# Substitutions in a nanobody against a DUF2917 domain-containing protein

The target is a DUF2917 domain-containing protein from Burkholderiales: MNSTHTLPIFQRLQGRASAGVKHQTKAMKKNELLSIARPLGYRIDCLQGGLWITQDGDSRDTLLSAGEHHIADGRTRLIVQALEAGVVRIAARAT

The binder is a nanobody, numbered sequentially like the target, and its starting sequence is: QVQLVESGGGSVQAGGSLRLSCVASGDISSIRNMGWFRQAPGKEREGVAALTWSSGDTYYADSVKGRFTVSLDNAKNTVYLQMNSLKPEDTALYYCAALLARALPLLNPELYSYWGQGTQVTVSA

The two are predicted to dock like this:
């Protein structure tokens, strides 16, 4: 897999998710990257492993261990990077 | 928004040198890293060199280490790529790009949000 191309999941997370889907779960290899162009309100759960979450123009890092979550409160591109092999769950709207 | 404008491309013989420039404008305070990337015909875009804006730390692809130097002139908001000992395989369209988030690895083009139009470098045998 060429990791330098936009992953298919980007477009589904940017408002193309089907109406009945509350979340998407993805296994991630160590150092695998996923980004969300319009992340405001997304919930990101670290189900296994560890995640590094950043956003364009934001100086703060978010580090998630298994069982932790992050609610995106910024509008700029958000990057999720796996620090080790693991599983992420992403929902387009937080409640 | 960040705008990037490259210049300095051209044709040189193998063993020659060129210096590329990339002038950044707009929301400069949001830039964390600048990178140089290249794309030869029929190949994927690849990372060449990167620089951390705040520290001046530099990073290079193995294929260019010892030959290329990336640097920053903070007063002019300009990043340079000094290319020495050029080889025909360095022929490509060269782009500068800006990364606005903390992310790794710095030579991954998918991390970069803003891109210049590119400047052609042609190295003849």
């Amino acid at each position: 897999m060429n990791s330098t191309h936009t992953l298919p999941i980007f477009q589904r997370l940017q408002g193309r998710a089907s109406a009945g889907v509350k979340h998407q779960t993805k296994a991630m290899k160590k150092n695998e990257l996923l980004s969300i162009a319009r992340p405001l309100g997304y919930r990101i759960d670290c189900l296994q492993g560890g995640l590094w979450i950043t956003q364009d123009g934001d100086s703060r890092d978010t580090l998630l261990s298994a069982g932790e979550h992050h609610i995106a409160d910024g509008r700029t591109r958000l990057i999720v990077q796996a620090l080790e092999a693991g599983v992420v769950r992403i929902a387009a709207r937080a409640t | 928004q960040v705008q990037l404008v490259e210049s300095g491309g051209g044709s040189v013989q193998a063993g020659g040198s060129l210096r590329l420039s990339c002038v950044a404008s707009g929301d400069i305070s949001s830039i964390r890293n600048m990178g140089w990337f290249r794309q030869a015909p029929g190949k994927e875009r690849e990372g060449v060199a990167a620089l951390t804006w705040s520290s001046g730390d530099t990073y290079y692809a193995d294929s260019v280490k010892g030959r290329f130097t990336v640097s920053l002139d903070n007063a002019k908001n300009t990043v340079y790529l000094q290319m020495n000992s050029l080889k025909p395989e360095d022929t490509a369209l060269y782009y500068c790009a800006a990364l606005l988030a903390r992310a790794l690895p710095l030579l991954n083009p998918e991390l970069y949000s803003y891109w210049g139009q590119g400047t052609q470098v042609t190295v003849s045998a």

Every structure and outcome here is computed: a structure prediction model's view of the interface, not an assay, decides each label, and whether any design really binds is unknown.

## 1. R102->G + N108->D + P109->Y

R102->G + N108->D + P109->Y, all in CDR3, is predicted to be beneficial and becomes the working design. Binder R102 lies against target W52, forms a salt bridge with D61 and makes a backbone H-bond to T54; G102 keeps only the last. D108 gains packing against F10, while residue 109 has no steady contact before or after. The pose shifts, and binder R32 in CDR1 now pairs with D61. That replacement salt bridge may offset the loss of R102's charge, though the three substitutions are not separated.

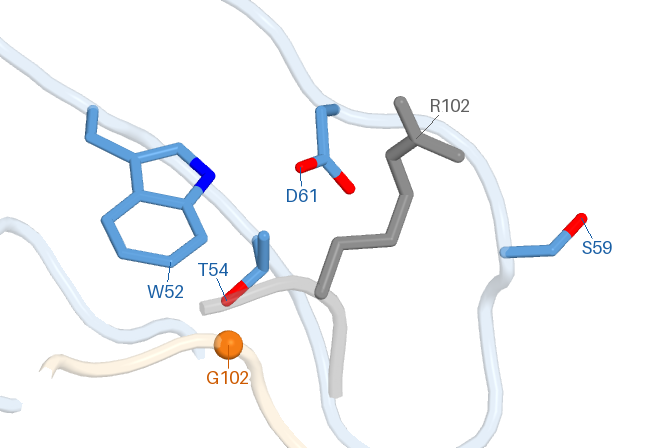
R102->G near target residues W52, T54, S59 and D61, with the old side chain in gray, the new one in orange and the target in blue. Throughout, dashed lines are the polar contacts of just the one model drawn; only those that persist from model to model count as bonds in the text.

## 2. R32->M + G102->P + L107->I

R32->M + G102->P + L107->I is predicted to destabilize the complex strongly, so the working design is unchanged. Before the change, R32 pairs with target D61, G102 makes its backbone H-bond to T54, and L107 rests against L7. The variant's placement is too uncertain to read new contacts. One likely contributor is charge: methionine cannot replace arginine's salt bridge with an aspartate.

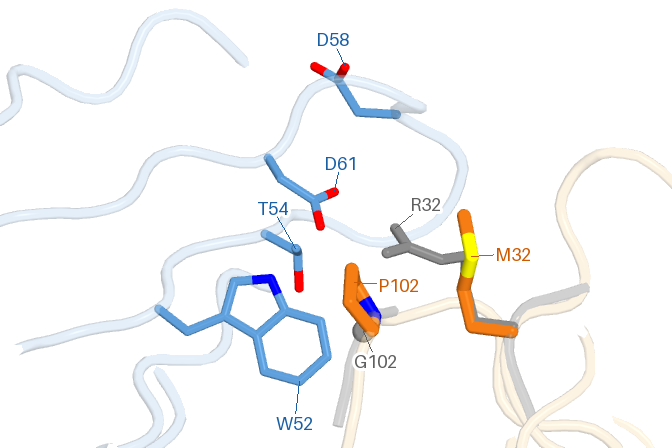
G102->P and R32->M laid onto the earlier design's pose, near target residues W52, T54, D58 and D61.

## 3. D57->S + G102->R

D57->S in CDR2 joined with G102->R in CDR3 is predicted to be strongly deleterious; the working design stays. D57 has no steady target contact, and G102 offers only its backbone H-bond to T54. The model does not place the variant reliably. Arginine at 102 could in principle pair with D61, as it does in the starting design, so the known contacts do not explain this result.

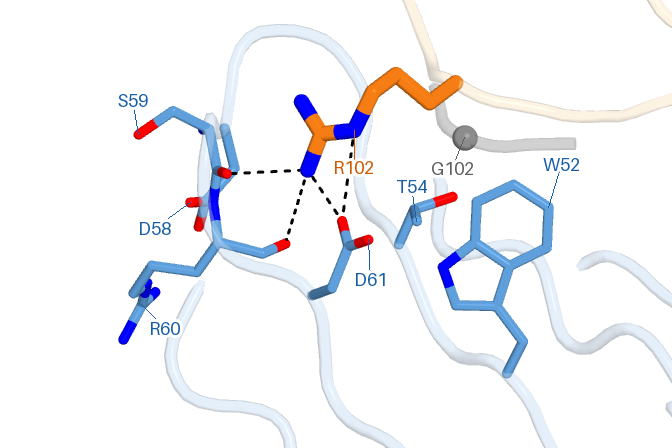
G102->R near target residues W52, T54, D58, S59, R60 and D61.

## 4. R32->K + Y59->F + L106->R

R32->K + Y59->F + L106->R is predicted to destabilize the complex by a wide margin and is not carried forward. In the working design R32 pairs with D61, Y59 in CDR2 lies against target S3 and L7, and L106 in CDR3 sits against L33. Lysine keeps the positive charge and phenylalanine keeps the ring. The harsher change is probably L106->R, which brings a charge to a greasy contact with L33, but the trial does not isolate it.

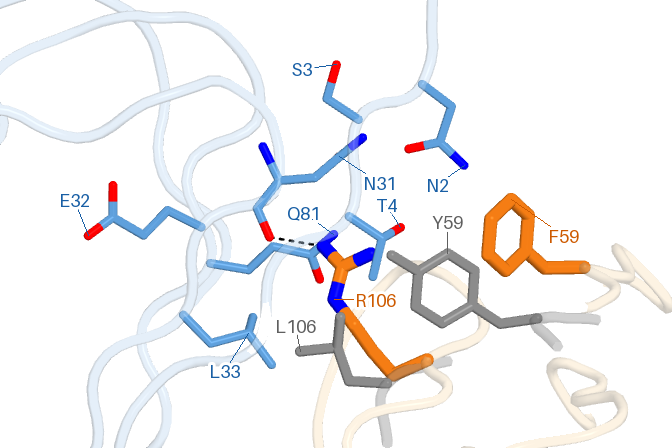
L106->R and Y59->F near target residues N2, S3, T4, N31, E32, L33 and Q81.

## 5. G102->R + Y109->P

For G102->R + Y109->P the prediction is strongly deleterious, and the working design holds. G102 has its backbone H-bond to T54; Y109 has no steady contact to lose. No reliable new contacts can be read, and the old ones do not explain the drop. The variant does teach something, because it equals the starting design plus N108->D. That substitution alone therefore does not account for the gain in trial 1.

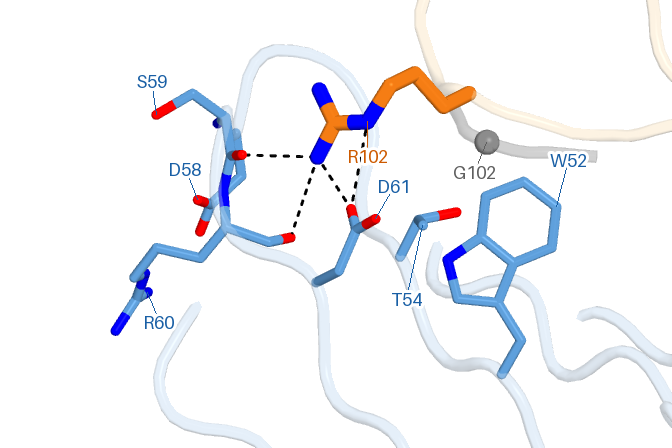
G102->R near target residues W52, T54, D58, S59, R60 and D61.

## 6. G102->R + L104->F + Y109->P

G102->R + L104->F + Y109->P is predicted to stabilize the complex and becomes the working design. R102 again meets W52 and pairs with D61, adds a side-chain H-bond to the backbone of S59, and keeps the backbone H-bond to T54. L104 lies against N31 and Q81; F104 moves onto W52 and retains the backbone H-bond to Q81. P109 grazes L7. The shifted pose gives up R32's salt bridge with D61 and L106's contact with L33.

Trial 5 has the same substitutions without L104->F, so phenylalanine makes the difference in this setting. Its aromatic ring probably suits W52 better than leucine does.

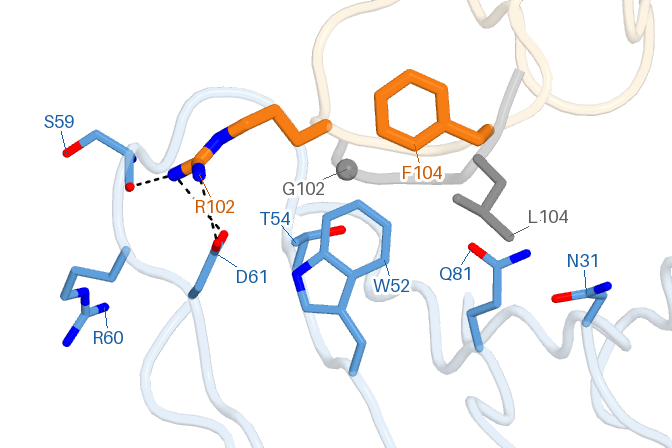
G102->R and L104->F near target residues N31, W52, T54, S59, R60, D61 and Q81.

## 7. R102->T + D108->S + P109->L

R102->T + D108->S + P109->L, again all in CDR3, is predicted to be highly deleterious, leaving the working design as it was. At stake are R102's contacts with W52, T54, S59 and D61, D108's packing against L7, and a slight touch from P109 to L7. The variant cannot be placed with confidence. Threonine is short and uncharged, so it cannot restore the salt bridge with D61, a plausible part of the loss.

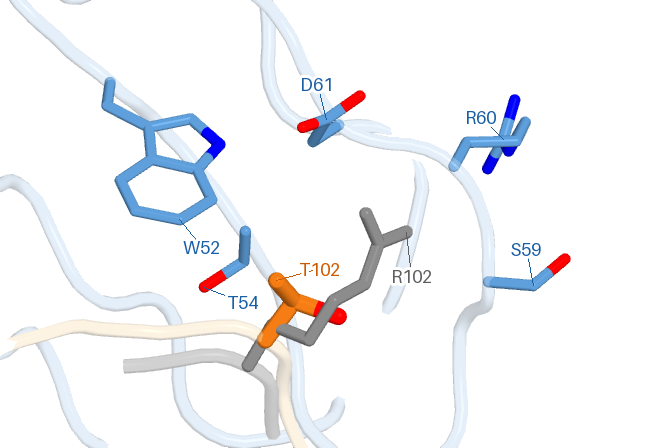
R102->T near target residues W52, T54, S59, R60 and D61.

## 8. R32->Q + A101->S + R102->S

R32->Q + A101->S + R102->S is predicted to destabilize the complex severely; the working design remains. R32 now lies against target S59, A101 against D56, and R102 holds its network around W52 and D61. What replaces these contacts is unclear. The variant removes two positive charges facing a target loop that carries D56, D58 and D61, which probably weakens the electrostatic match.

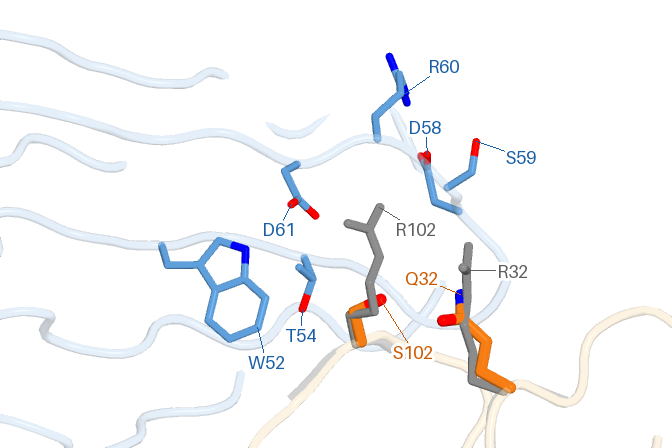
R102->S and R32->Q laid onto the earlier design's pose, near target residues W52, T54, D58, S59, R60 and D61.

## 9. R32->Y + L99->F + D108->N

R32->Y + L99->F + D108->N is predicted to be strongly deleterious and is dropped. R32 sits against S59, L99 at the start of CDR3 touches R77 only lightly, and D108 rests against L7. Asparagine is close to aspartate in size, and phenylalanine stays nonpolar. Losing R32's charge near the acidic loop may matter, but these modest contacts do not fully explain so large a drop.

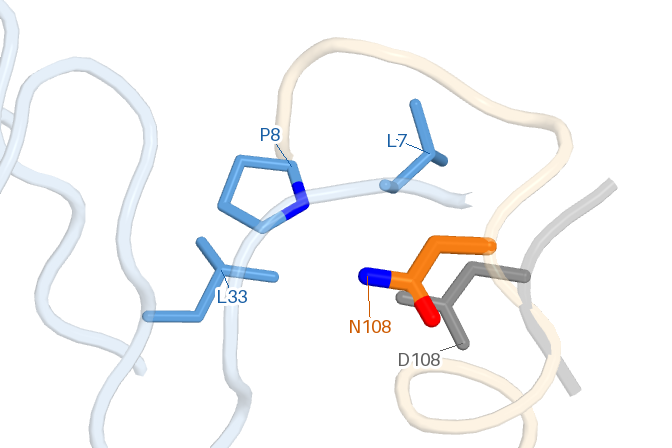
D108->N near target residues L7, P8 and L33.

## 10. D57->S + P105->G

D57->S + P105->G is predicted to be beneficial and becomes the working design. Residue 57 has no steady target contact in either form, while G105 gives up P105's packing against P8. The pose shifts: D108 leaves L7, L111 leaves F10, and E110 loses a salt bridge with R12. In return F104 adds N31, Q81 and L83 to its contact with W52. Glycine's small size may give F104 room to settle, though D57->S is not tested apart from it here.

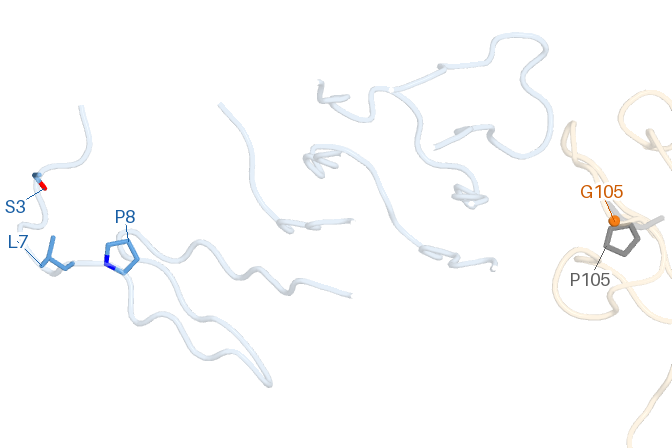
P105->G near target residues S3, L7 and P8.

## 11. R32->Y + F104->Y + Y112->F

R32->Y + F104->Y + Y112->F is predicted to destabilize the complex strongly, so the working design is kept. Y104 retains W52, L83 and the backbone H-bond to Q81 but loses its packing against N31 and Q81. Y32 and F112 contribute little. Around them L100 leaves D56 and G57 for R77, and R102 loses its backbone H-bond to T54. Tyrosine's added polar group may suit this largely nonpolar contact less well than phenylalanine.

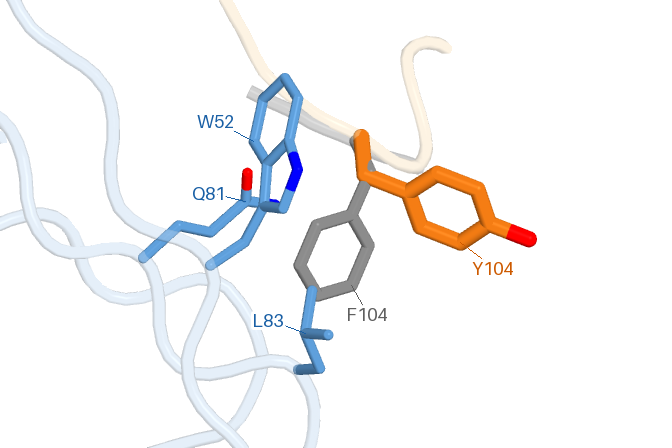
F104->Y near target residues W52, Q81 and L83, with the old binder laid onto the new pose.

## 12. E110->S + Y112->Q

E110->S + Y112->Q is predicted to be deleterious by a large margin, and the working design stands. Both CDR3 residues face target R77: E110 through a backbone H-bond, Y112 through a faint contact. Serine could still offer its backbone, and the variant's own contacts are unresolved. Removing glutamate's negative charge near an arginine is one possible reason.

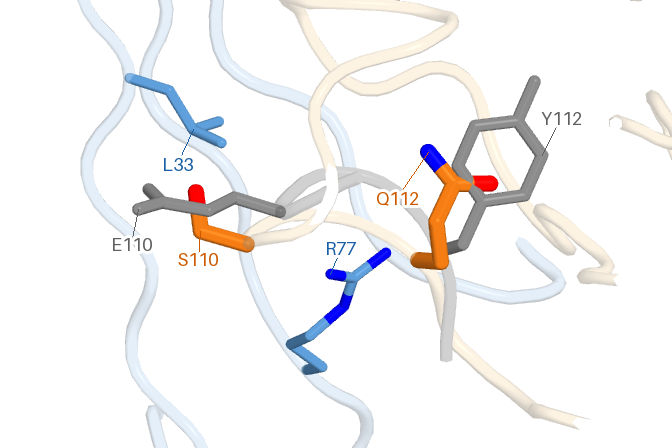
E110->S and Y112->Q laid onto the earlier design's pose, near target residues L33 and R77.

## 13. F104->Y + L111->I + S113->K

F104->Y + L111->I + S113->K is predicted to be strongly destabilizing and is not adopted. The binder takes a different pose. Y104 again keeps W52 and L83 without N31. I111 trades L33, I79 and the backbone H-bond to R77 for packing against N31. S113 has H-bonds to D56 and R77, whereas K113 only grazes T4. A lysine near R77 sets two positive charges close together, which may help drive the binder away.

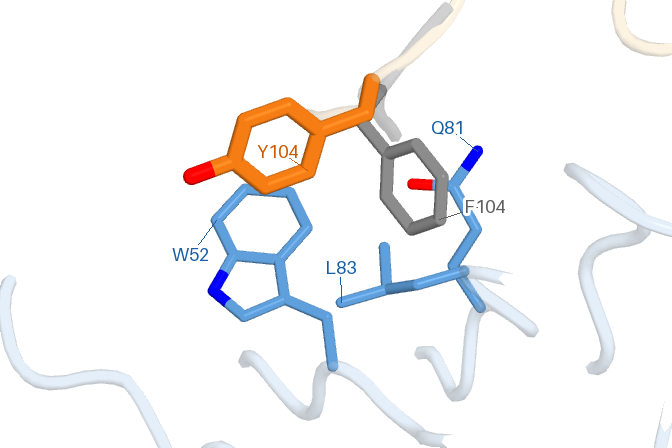
F104->Y near target residues W52, Q81 and L83, with the old binder laid onto the new pose.

## 14. R102->T + A103->S

R102->T + A103->S is predicted to be highly deleterious; the working design does not change. R102 contacts W52, S59 and D61 and makes its backbone H-bond to T54, while A103 only brushes W52 and Q81. The variant is not placed confidently. With so little contact at 103, the lost arginine charge opposite D61 is the likelier cause, though not a proven one.

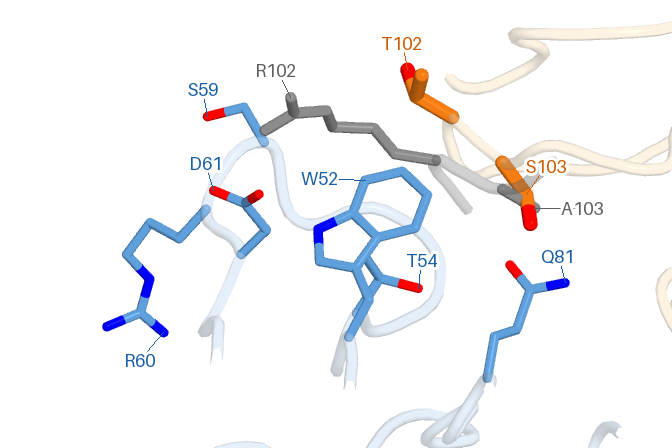
R102->T and A103->S laid onto the earlier design's pose, near target residues W52, T54, S59, R60, D61 and Q81.

## 15. L100->S + F104->P + G105->D

L100->S + F104->P + G105->D is predicted to destabilize the complex severely and is set aside. L100 lies against D56 and shares a backbone H-bond with G57; F104 fills the patch formed by N31, W52, Q81 and L83; G105 has no steady contact. New contacts cannot be read. Proline has no aromatic ring to offer W52, a probable part of the loss.

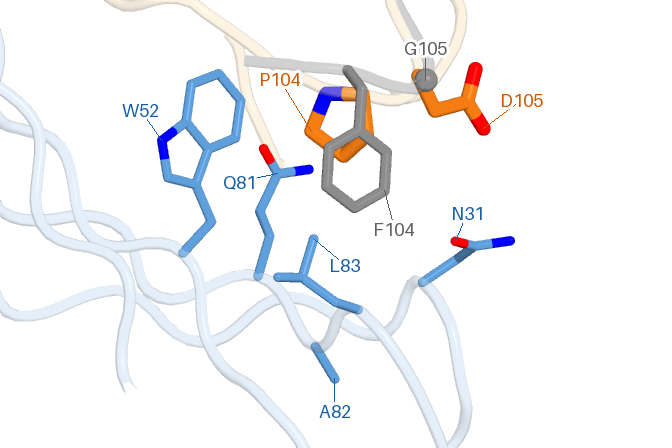
F104->P and G105->D laid onto the earlier design's pose, near target residues N31, W52, Q81, A82 and L83.

## 16. L99->I + F104->Y + Y112->F

L99->I + F104->Y + Y112->F is predicted to be strongly deleterious, and the working design is retained. L99 and Y112 make only slight contacts, with R77 and I79 for the first and R77 for the second, so F104 has the most to lose. Tyrosine's extra polarity against W52 and L83 may again be unfavorable, but no trial tests F104->Y alone.

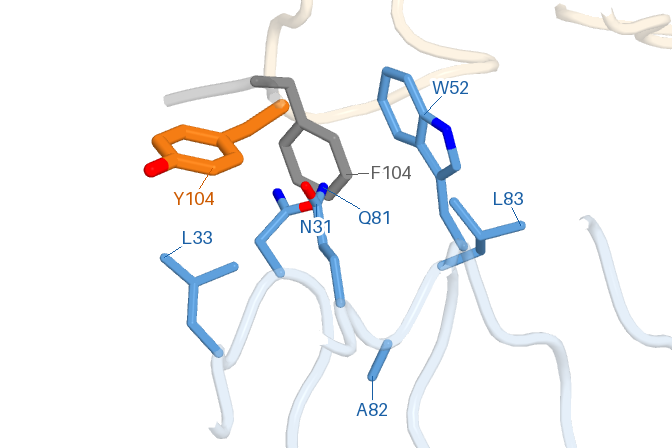
F104->Y near target residues N31, L33, W52, Q81, A82 and L83.

## The final design and what this target wants

The design from trial 10 is the overall best. It is predicted to be far better than the start, with moderate confidence in its modelled interface: QVQLVESGGGSVQAGGSLRLSCVASGDISSIRNMGWFRQAPGKEREGVAALTWSSGSTYYADSVKGRFTVSLDNAKNTVYLQMNSLKPEDTALYYCAALLARAFGLLDPELYSYWGQGTQVTVSA

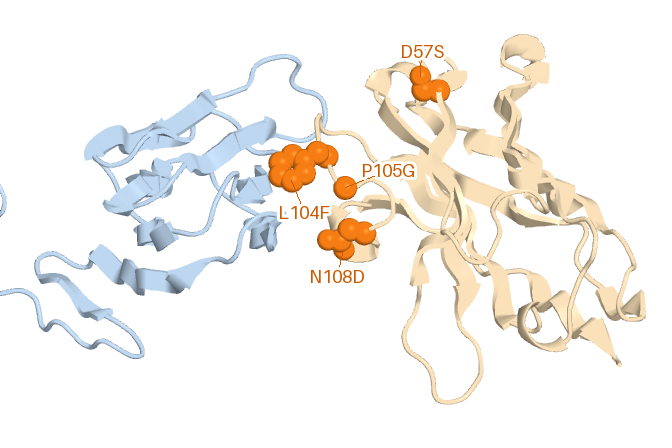
The whole final complex, with the target in pale blue, the binder in pale orange and the side chains that differ from the start as orange spheres.

The predictions favor a CDR3 that joins an aromatic contact to a charged one. Position 104 wants phenylalanine against W52, N31, Q81 and L83; leucine is weaker in the one clean comparison, and tyrosine and proline appear only in failing combinations. Position 102 favors arginine, which reaches W52, S59 and D61, once F104 is present. Threonine and serine fare badly there, always with other changes, yet glycine serves in an earlier pose, so arginine is not an absolute need.

Around this core, the final model uses L100 at D56 and G57, L111 at L33 and I79, and S113 at D56 and R77. Keeping leucine at 100 and 111 and a small polar residue at 113 is the cautious choice. Glycine at 105 accompanies the last gain, but its share is not separated from that of S57. Positive charge at 32 also looks prudent beside the acidic loop, although even lysine fails there in company. The predictions advise against stripping positive charge facing D56, D58 and D61, placing a charge against L33, or adding lysine near R77.